Designing a minibinder for 1,4-dihydroxy-2-naphthoyl-CoA hydrolase

An exposed strand edge offers backbone hydrogen bonds, but a binder that pairs with it must also fit its side chains among the neighboring hydrophobic and charged groups. That is the problem at this site on 1,4-dihydroxy-2-naphthoyl-CoA hydrolase from Trichodesmium erythraeum. All structures and outcomes here are computed, not measured at the bench.

Target sequence: MSFYYRRIVHFQDTDAAGVVYFVNVLAICHEAYEASLAAFDINLKVFFSNQEIAIPIIHANVDFRRPMFCGDELTIELMPKTWGDDEFEISYQVFLKEVGKKWAARASTKHVCIHPQSKSRQKLSDEIRRWLLSFQTF

Starting binder, 79 residues: GVARAAYFKVGGIPMLVRIRLNPKKLDFKNDDFDDDEPAISVDIEFDDDTAESLTPEHRAELKRQIKPLYEELLEEIRQ

Predicted structure:
């Protein structure tokens, strides 16, 4: 099952021409990722300040199909996948309310679990594995 | 389509950025293309040793650094 995040385009998301710059799509998707973790009762302050576990992004892709303007209502569909014990990938699709069912933008991010000081890979926590499993359909 | 890649440092974090443009879709006036190809695709690859989430400051700096690369690609399409 996907997680859905609704958001209105803010002025600061746009460039001088009033359009969401395609790079800013990644920031909006990160908001959806944060919202999904929080909806699963993960404490974001603890999660992002953890000195034993960090889960940084090592690769991102953003595809931009249609312009998005300040005031547009967006729905971000988030669907995470598990690739291994120490990493996962998230897929995003961004829809404009007014344009219908085709994506306006889409993104993917690859996340890896590390110990912050050594930068060594380590296994995903039980908490994150449960979050990933919560999206699977049987 | 037209593509370009460049290495950037954003907040001291090295990354490889690749931009691809589809000239046929850049005007956004037609929505009748039945393929799944984007008008603009940006790919960002980070060094494994640089383990930080993109902050708002990093995103703003990345936007500033990508803009000249994007403009170079647009100029090539016009030629």
């Amino acid at each position: 099952m996907s997680f859905y995040y609704r958001r209105i385009v803010h002025f600061q998301d746009t460039d001088a021409a009033g359009v969401v710059y395609f790079v800013n799509v990644l920031a909006i998707c990160h908001e959806a990722y944060e919202a999904s973790l929080a909806a699963f009762d993960i404490n974001l302050k603890v999660f992002f300040s953890n000195q034993e576990i960090a889960i940084p992004i090592i690769h991102a892709n953003v595809d931009f199909r249609r312009p998005m303007f300040c005031g547009d209502e967006l729905t971000i569909e988030l669907m995470p996948k598990t690739w291994g014990d120490d990493e996962f990938e998230i897929s995003y699709q961004v829809f404009l309310k007014e344009v219908g069912k085709k994506w306006a933008a889409r993104a993917s991010t690859k996340h890896v679990c590390i110990h912050p000081q050594s930068k060594s890979r380590q296994k995903l926590s039980d908490e994150i594995r449960r979050w990933l499993l919560s999206f699977q359909t049987f | 389509g037209v593509a370009r890649a460049a290495y950037f440092k954003v907040g001291g974090i090295p990354m490889l950025v690749r931009i691809r443009l589809n000239p046929k879709k850049l005007d956004f006036k037609n929505d009748d293309f039945d393929d799944d190809e984007p008008a603009i695709s940006v790919d960002i690859e980070f060094d494994d040793d640089t383990a930080e989430s993109l902050t708002p400051e990093h995103r703003a700096e990345l936007k500033r650094q990508i803009k000249p690369l994007y403009e170079e690609l647009l100029e090539e399409i016009r030629q």

The binder's third strand, Ala39 to Phe46, pairs with target residues Ile58 to Phe64. The preceding acidic loop faces the target's Arg65, Arg66 and Arg106, while the binder's first helix lies against target Tyr21, Phe22, Val23 and Ala27.

Every mutation is in the binder. Each mutant is compared with the parent sequence, the best design so far, and its mutations carry forward only if it ranks higher.

1. True or false: aspartate in place of Phe33, with asparagine in place of Ile44, would outperform the parent sequence? Prediction: false, it would underperform. Loop residue Asp33 gains a salt bridge to target Arg65. Asn44 keeps its strand pairing with target Ala60 but sets a polar amide against target Phe22, a mismatch that may outweigh the new bridge.

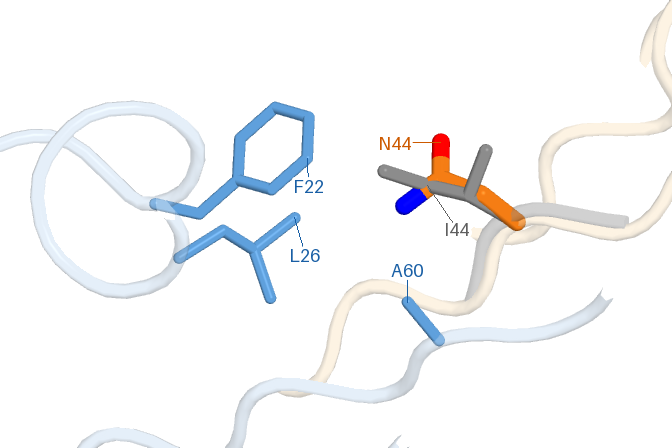
Asparagine (orange) in place of Ile44 (gray), with target Phe22, Leu26 and Ala60 (blue). Only one of the repeated predictions is pictured each time, with dashes for its possible hydrogen bonds; the text goes by what most predictions agree on, which may be fewer bonds.

2. Is the mutant with glutamine in place of Asp43 and tryptophan in place of Asp48 a stronger binder? Prediction: no, a weaker one. Strand position 43 loses its hydrogen bond to target His59. In the following loop, Asp48 hardly reaches the target, whereas tryptophan lies against target Ile58, Val112, Ile114 and Lys119 to Arg121. Contacts disappear elsewhere, so its bulk may disturb the fit.

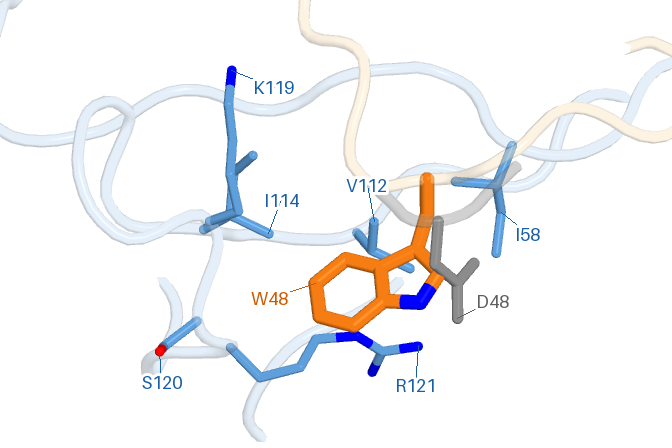
Tryptophan in place of Asp48, with target Ile58, Val112, Ile114 and Lys119 to Arg121.

3. If we introduce isoleucine in place of Asp36 and phenylalanine in place of Ile40, does binding go down? Prediction: yes, it drops. Loop position 36 gives up its hydrogen bond to target Trp103 and its salt bridge to target Arg106. Phe40 stays paired with target Phe64 and reaches target Val19, but its ring may fit less comfortably. Either mutation could be responsible.

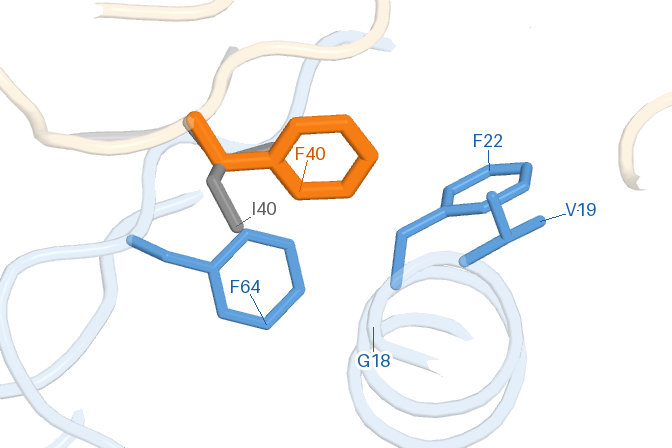
Phenylalanine in place of Ile40, with target Gly18, Val19, Phe22 and Phe64.

4. Do glycine in place of Asp48 and lysine in place of Tyr70 improve recognition of the target? Prediction: no, recognition is about the same. Asp48 only grazes target Ile58 and Arg121, as helix residue Tyr70 does target Tyr21. Neither replacement makes a lasting contact, but there seems little to lose.

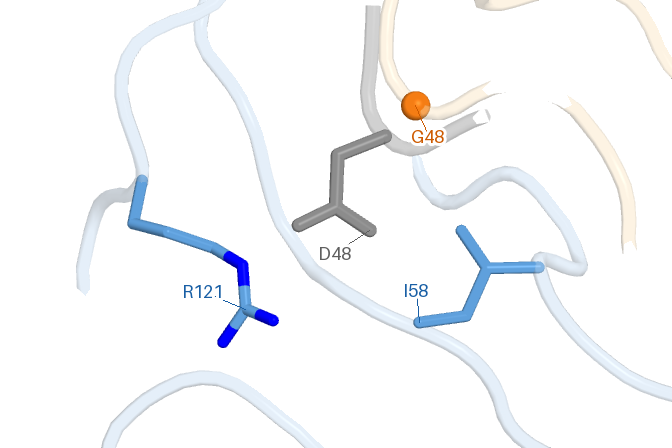
Glycine in place of Asp48, with target Ile58 and Arg121.

5. Would you expect leucine in place of Ala51 and glutamate in place of Ser53 to loosen the binder's hold? Prediction: no, they tighten it. Ala51 rests on target Pro56, while the longer leucine reaches target Ile58 and Ile114, and its backbone hydrogen-bonds to target Lys119. Position 53, previously unengaged, bonds to the backbone of target Ile55. Both may anchor this loop, and both join the parent sequence.

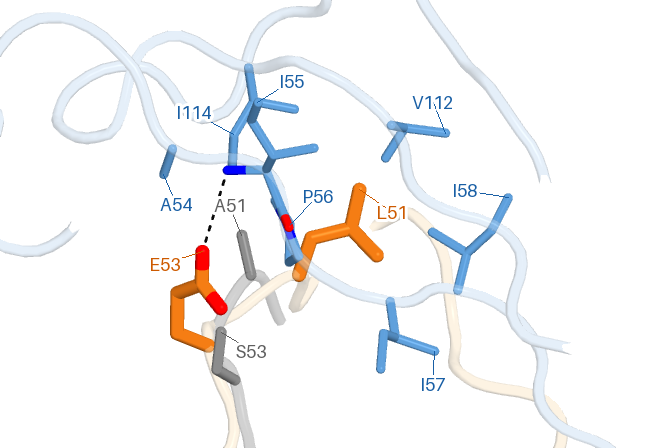
Leucine in place of Ala51 and glutamate in place of Ser53, with target Ala54 to Ile58, Val112 and Ile114.

6. Do lysine in place of Asp36 and leucine in place of Phe46 weaken the interaction? Prediction: yes, they weaken it. Reversing the charge at 36 removes salt bridges to target Arg65 and Arg106, along with contact with target Trp103. At the strand's end, Leu46 retains target Ile58 but loses target Ile57. Both changes plausibly contribute.

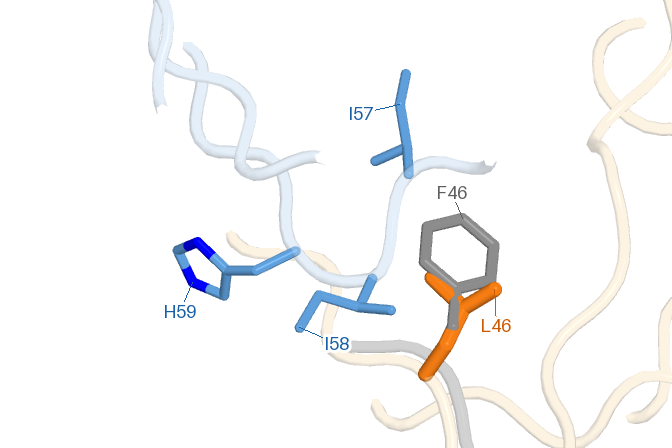
Leucine in place of Phe46, with target Ile57, Ile58 and His59.

7. True or false: tryptophan in place of Asp48, with phenylalanine in place of Tyr70, would outperform the parent sequence? Prediction: false, it would fall behind. Position 70 still only brushes target Tyr21. Trp48 covers target Ile58, Ile114 and Lys119, while binder Leu51 loses its contacts with target Ile58 and Lys119, suggesting competition for one patch.

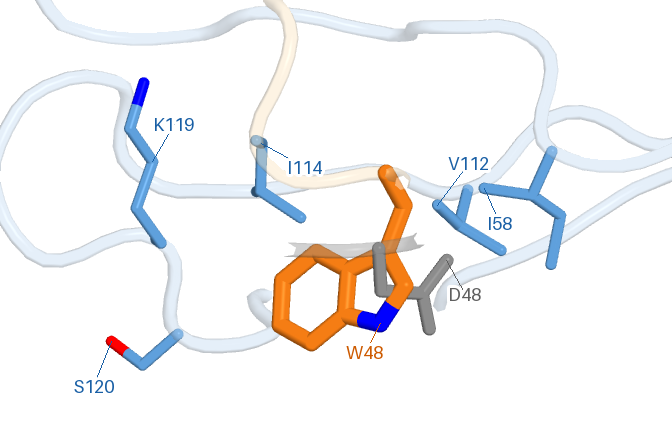
Tryptophan in place of Asp48, the old binder overlaid on the new pose, with target Ile58, Ile114 and Lys119.

8. Is the mutant with asparagine in place of Pro38 and serine in place of Asp43 a stronger binder? Prediction: no, it binds about as well. Just before the strand, Asn38 keeps contact with target Asp63 and adds a hydrogen bond to target Arg65. Ser43 loses the bond to target His59, so gain and loss may cancel.

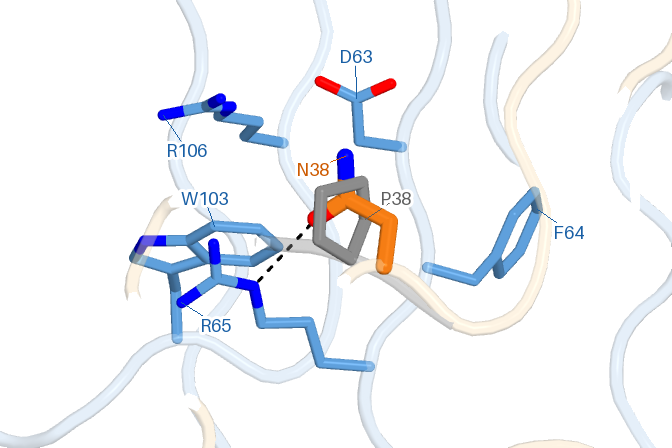
Asparagine in place of Pro38, with target Asp63, Phe64 and Arg65.

9. With leucine in place of Val42 and aspartate in place of Glu45, does binding go down? Prediction: no, it goes up. Leu42 keeps valine's backbone bonds and contact with target Phe22, and extends to target Val62, possibly filling hydrophobic space. Either acid at strand position 45 merely skims target Ile58 and His59. The contributions are not separated, and both mutations carry forward.

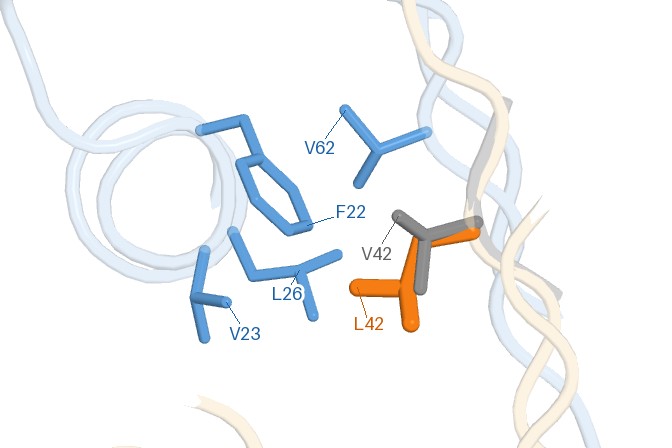
Leucine in place of Val42, with target Phe22, Val23, Leu26 and Val62.

10. Do tyrosine in place of Ile40 and serine in place of Ile44 improve recognition? Prediction: no, recognition worsens greatly. In the parent sequence, Ile40 nestles against target Phe22 and Phe64, and Ile44 pairs with target Ala60. The mutant cannot be placed reliably on the target, so its contacts are unknown. Hydroxyl groups may suit this hydrophobic strand face poorly.

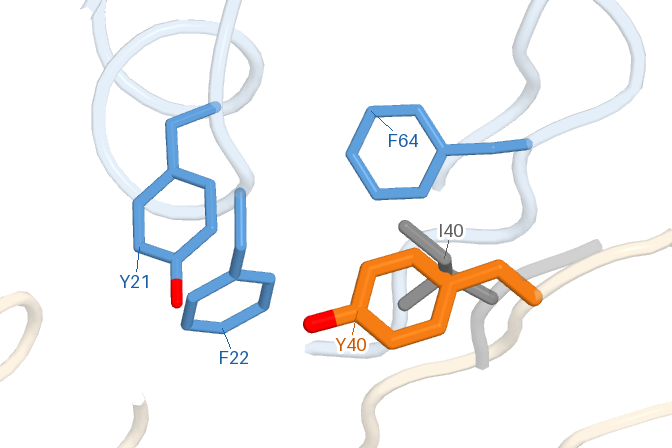
Tyrosine in place of Ile40, with target Tyr21, Phe22 and Phe64.

11. Would you expect tryptophan in place of Glu37 and serine in place of Ile40 to loosen the hold? Prediction: yes, severely. Loop position 37 loses its backbone hydrogen bond to target Arg65. Ser40 preserves strand pairing but loses the packing against target Phe22 and Phe64, suggesting that backbone bonds alone are insufficient, though Trp37 may share the blame.

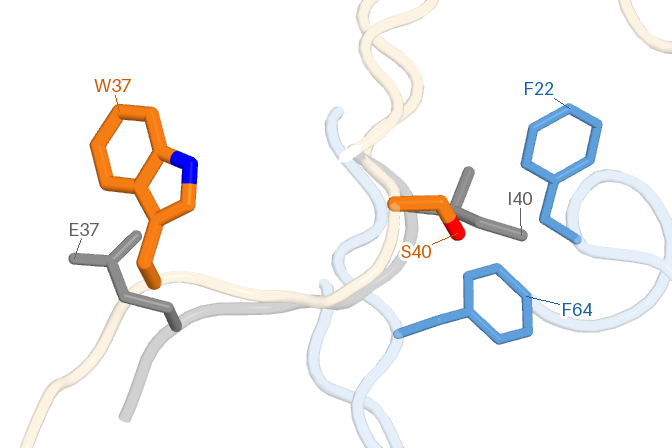
Serine in place of Ile40 and tryptophan in place of Glu37, with target Phe22 and Phe64.

12. Do tyrosine in place of Phe28 and phenylalanine in place of Asp36 weaken the interaction? Prediction: no, it is essentially unaffected. Either ring at loop position 28 covers target Phe64 to Pro67. Phe36 loses the polar bonds to target Trp103 and Arg106 but lies against target Lys102 and Trp103. That packing, with a new salt bridge from binder Asp34 to target Lys102, may compensate.

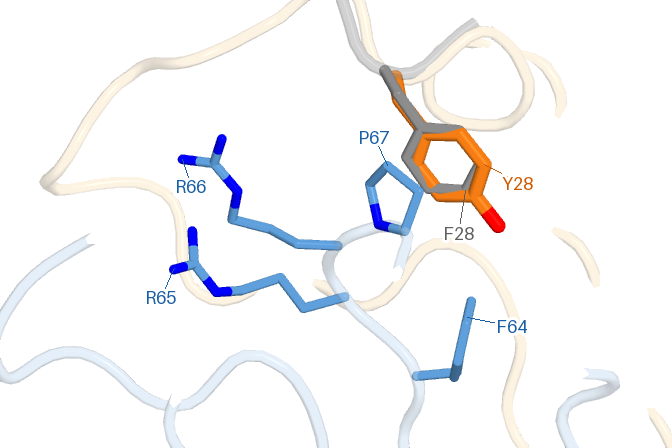
Tyrosine in place of Phe28, with target Phe64, Arg65, Arg66 and Pro67.

13. True or false: phenylalanine in place of Arg59, with alanine in place of Lys63, would outperform the parent sequence? Prediction: true, slightly. Arg59 touches target His30, while phenylalanine also reaches target Leu26 and Ala27. Ala63 keeps target Tyr21 and Val23 but loses a hydrogen bond to target Asn24. Broader hydrophobic contact may explain the gain, and both helix mutations enter the parent sequence.

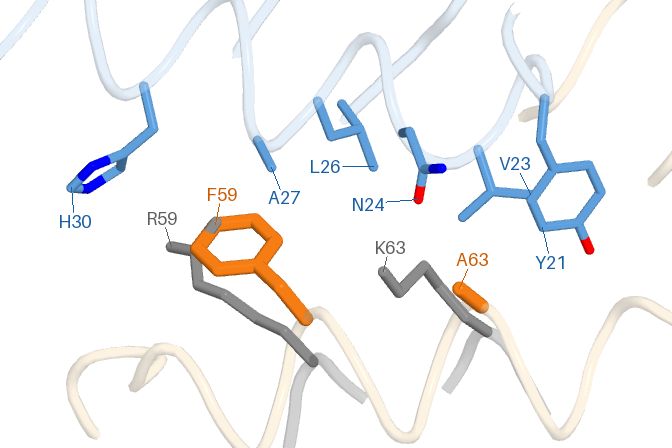
Phenylalanine in place of Arg59 and alanine in place of Lys63, with target Tyr21, Val23, Asn24, Leu26, Ala27 and His30.

14. Is the mutant with valine in place of Leu42 and aspartate in place of Glu52 a stronger binder? Prediction: no, it binds about as well. Val42 loses packing against target Val23 and Val62 but retains target Phe22. Loop position 52 stays at the fringe of target Pro56. This tie cautions against crediting leucine alone for mutant 9.

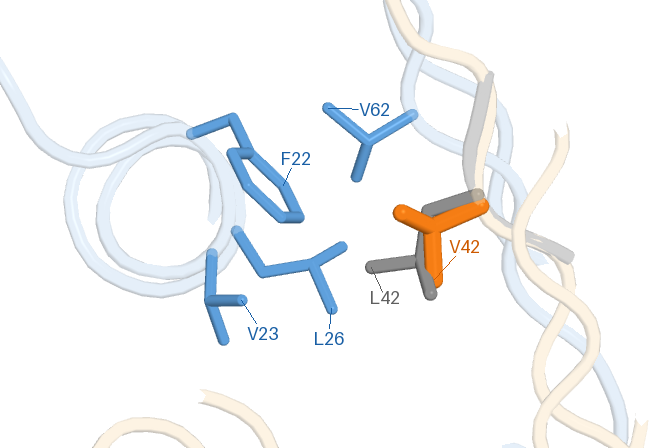
Valine in place of Leu42, with target Phe22, Val23, Leu26 and Val62.

15. If we introduce glutamate in place of both Phe33 and Asp48, does binding go down? Prediction: no, it rises slightly. Phe33 hardly meets target Arg65, whereas Glu33 rests against target Lys102. Glu48, one methylene longer than the unengaged aspartate, reaches target Ile58 and forms a salt bridge with target Arg121. Both acids plausibly suit their basic surroundings, and both are kept.

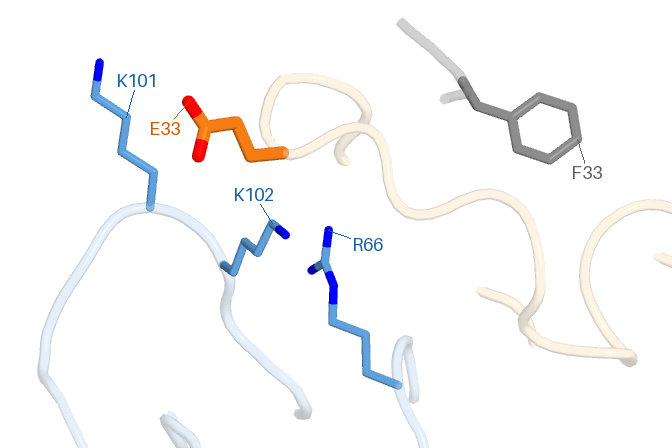
Glutamate in place of Phe33, the old binder overlaid on the new pose, with target Arg66, Lys101 and Lys102.

16. Do glutamine in place of Glu52 and methionine in place of Leu62 improve recognition? Prediction: no, recognition is essentially unaffected. Before and after, position 52 only brushes target Pro56 and Lys119, and helix position 62 only skims target Val23 and Leu26. Such marginal contacts probably matter little.

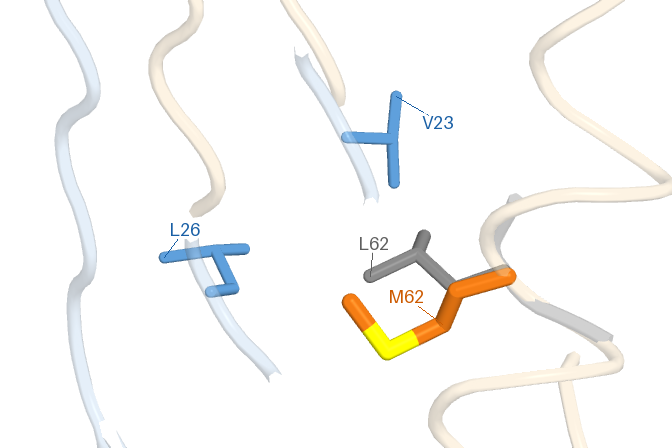
Methionine in place of Leu62, with target Val23 and Leu26.

17. Would you expect glutamine in place of Glu52 and valine in place of Ala63 to loosen the hold? Prediction: no, the hold is about the same. Gln52 remains peripheral. Like alanine, Val63 sits against target Tyr21 and Val23. It loses a backbone hydrogen bond to that tyrosine, perhaps offset by new packing from binder Ile66 and Tyr70.

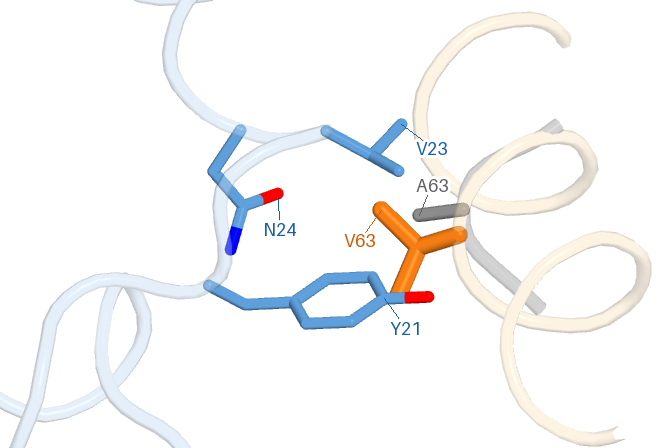
Valine in place of Ala63, with target Tyr21, Val23 and Asn24.

The best design overall is mutant 15, which has a confidently modelled interface and is predicted to bind far better than the start. It carries Glu33, Leu42, Asp45, Glu48, Leu51, Glu53, Phe59 and Ala63.

Final sequence: GVARAAYFKVGGIPMLVRIRLNPKKLDFKNDDEDDDEPAISLDIDFDEDTLEELTPEHFAELARQIKPLYEELLEEIRQ

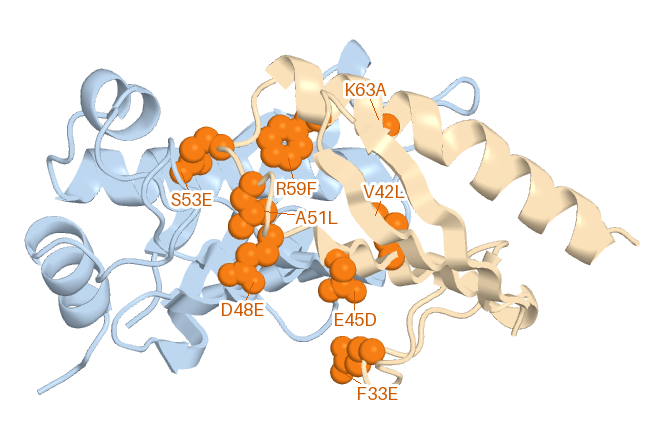
The final complex, with the target pale blue, the binder pale orange and side chains that differ from the start as orange spheres.

What does this target want from a binder? The predictions favor a strand paired with target Ile58 to Phe64 and bearing hydrophobic side chains: isoleucine at 40 and 44, leucine or valine at 42, and phenylalanine at 46. Beyond the strand, they favor binder Leu51 against target Ile58, with glutamates at 48 and 53 reaching target Arg121 and the target backbone. On the helix, they slightly favor phenylalanine at 59 with a small nonpolar residue at 63. The loop before the strand fares well with an aromatic ring at 28 and acids facing the target's basic residues, although 36 also accommodates phenylalanine.

The predictions disfavor mutants with polar residues at binder positions 40 or 44, an aromatic ring at 40, tryptophan at 48, or lysine or isoleucine at 36. Because the mutations come in pairs, each single-position preference remains an inference.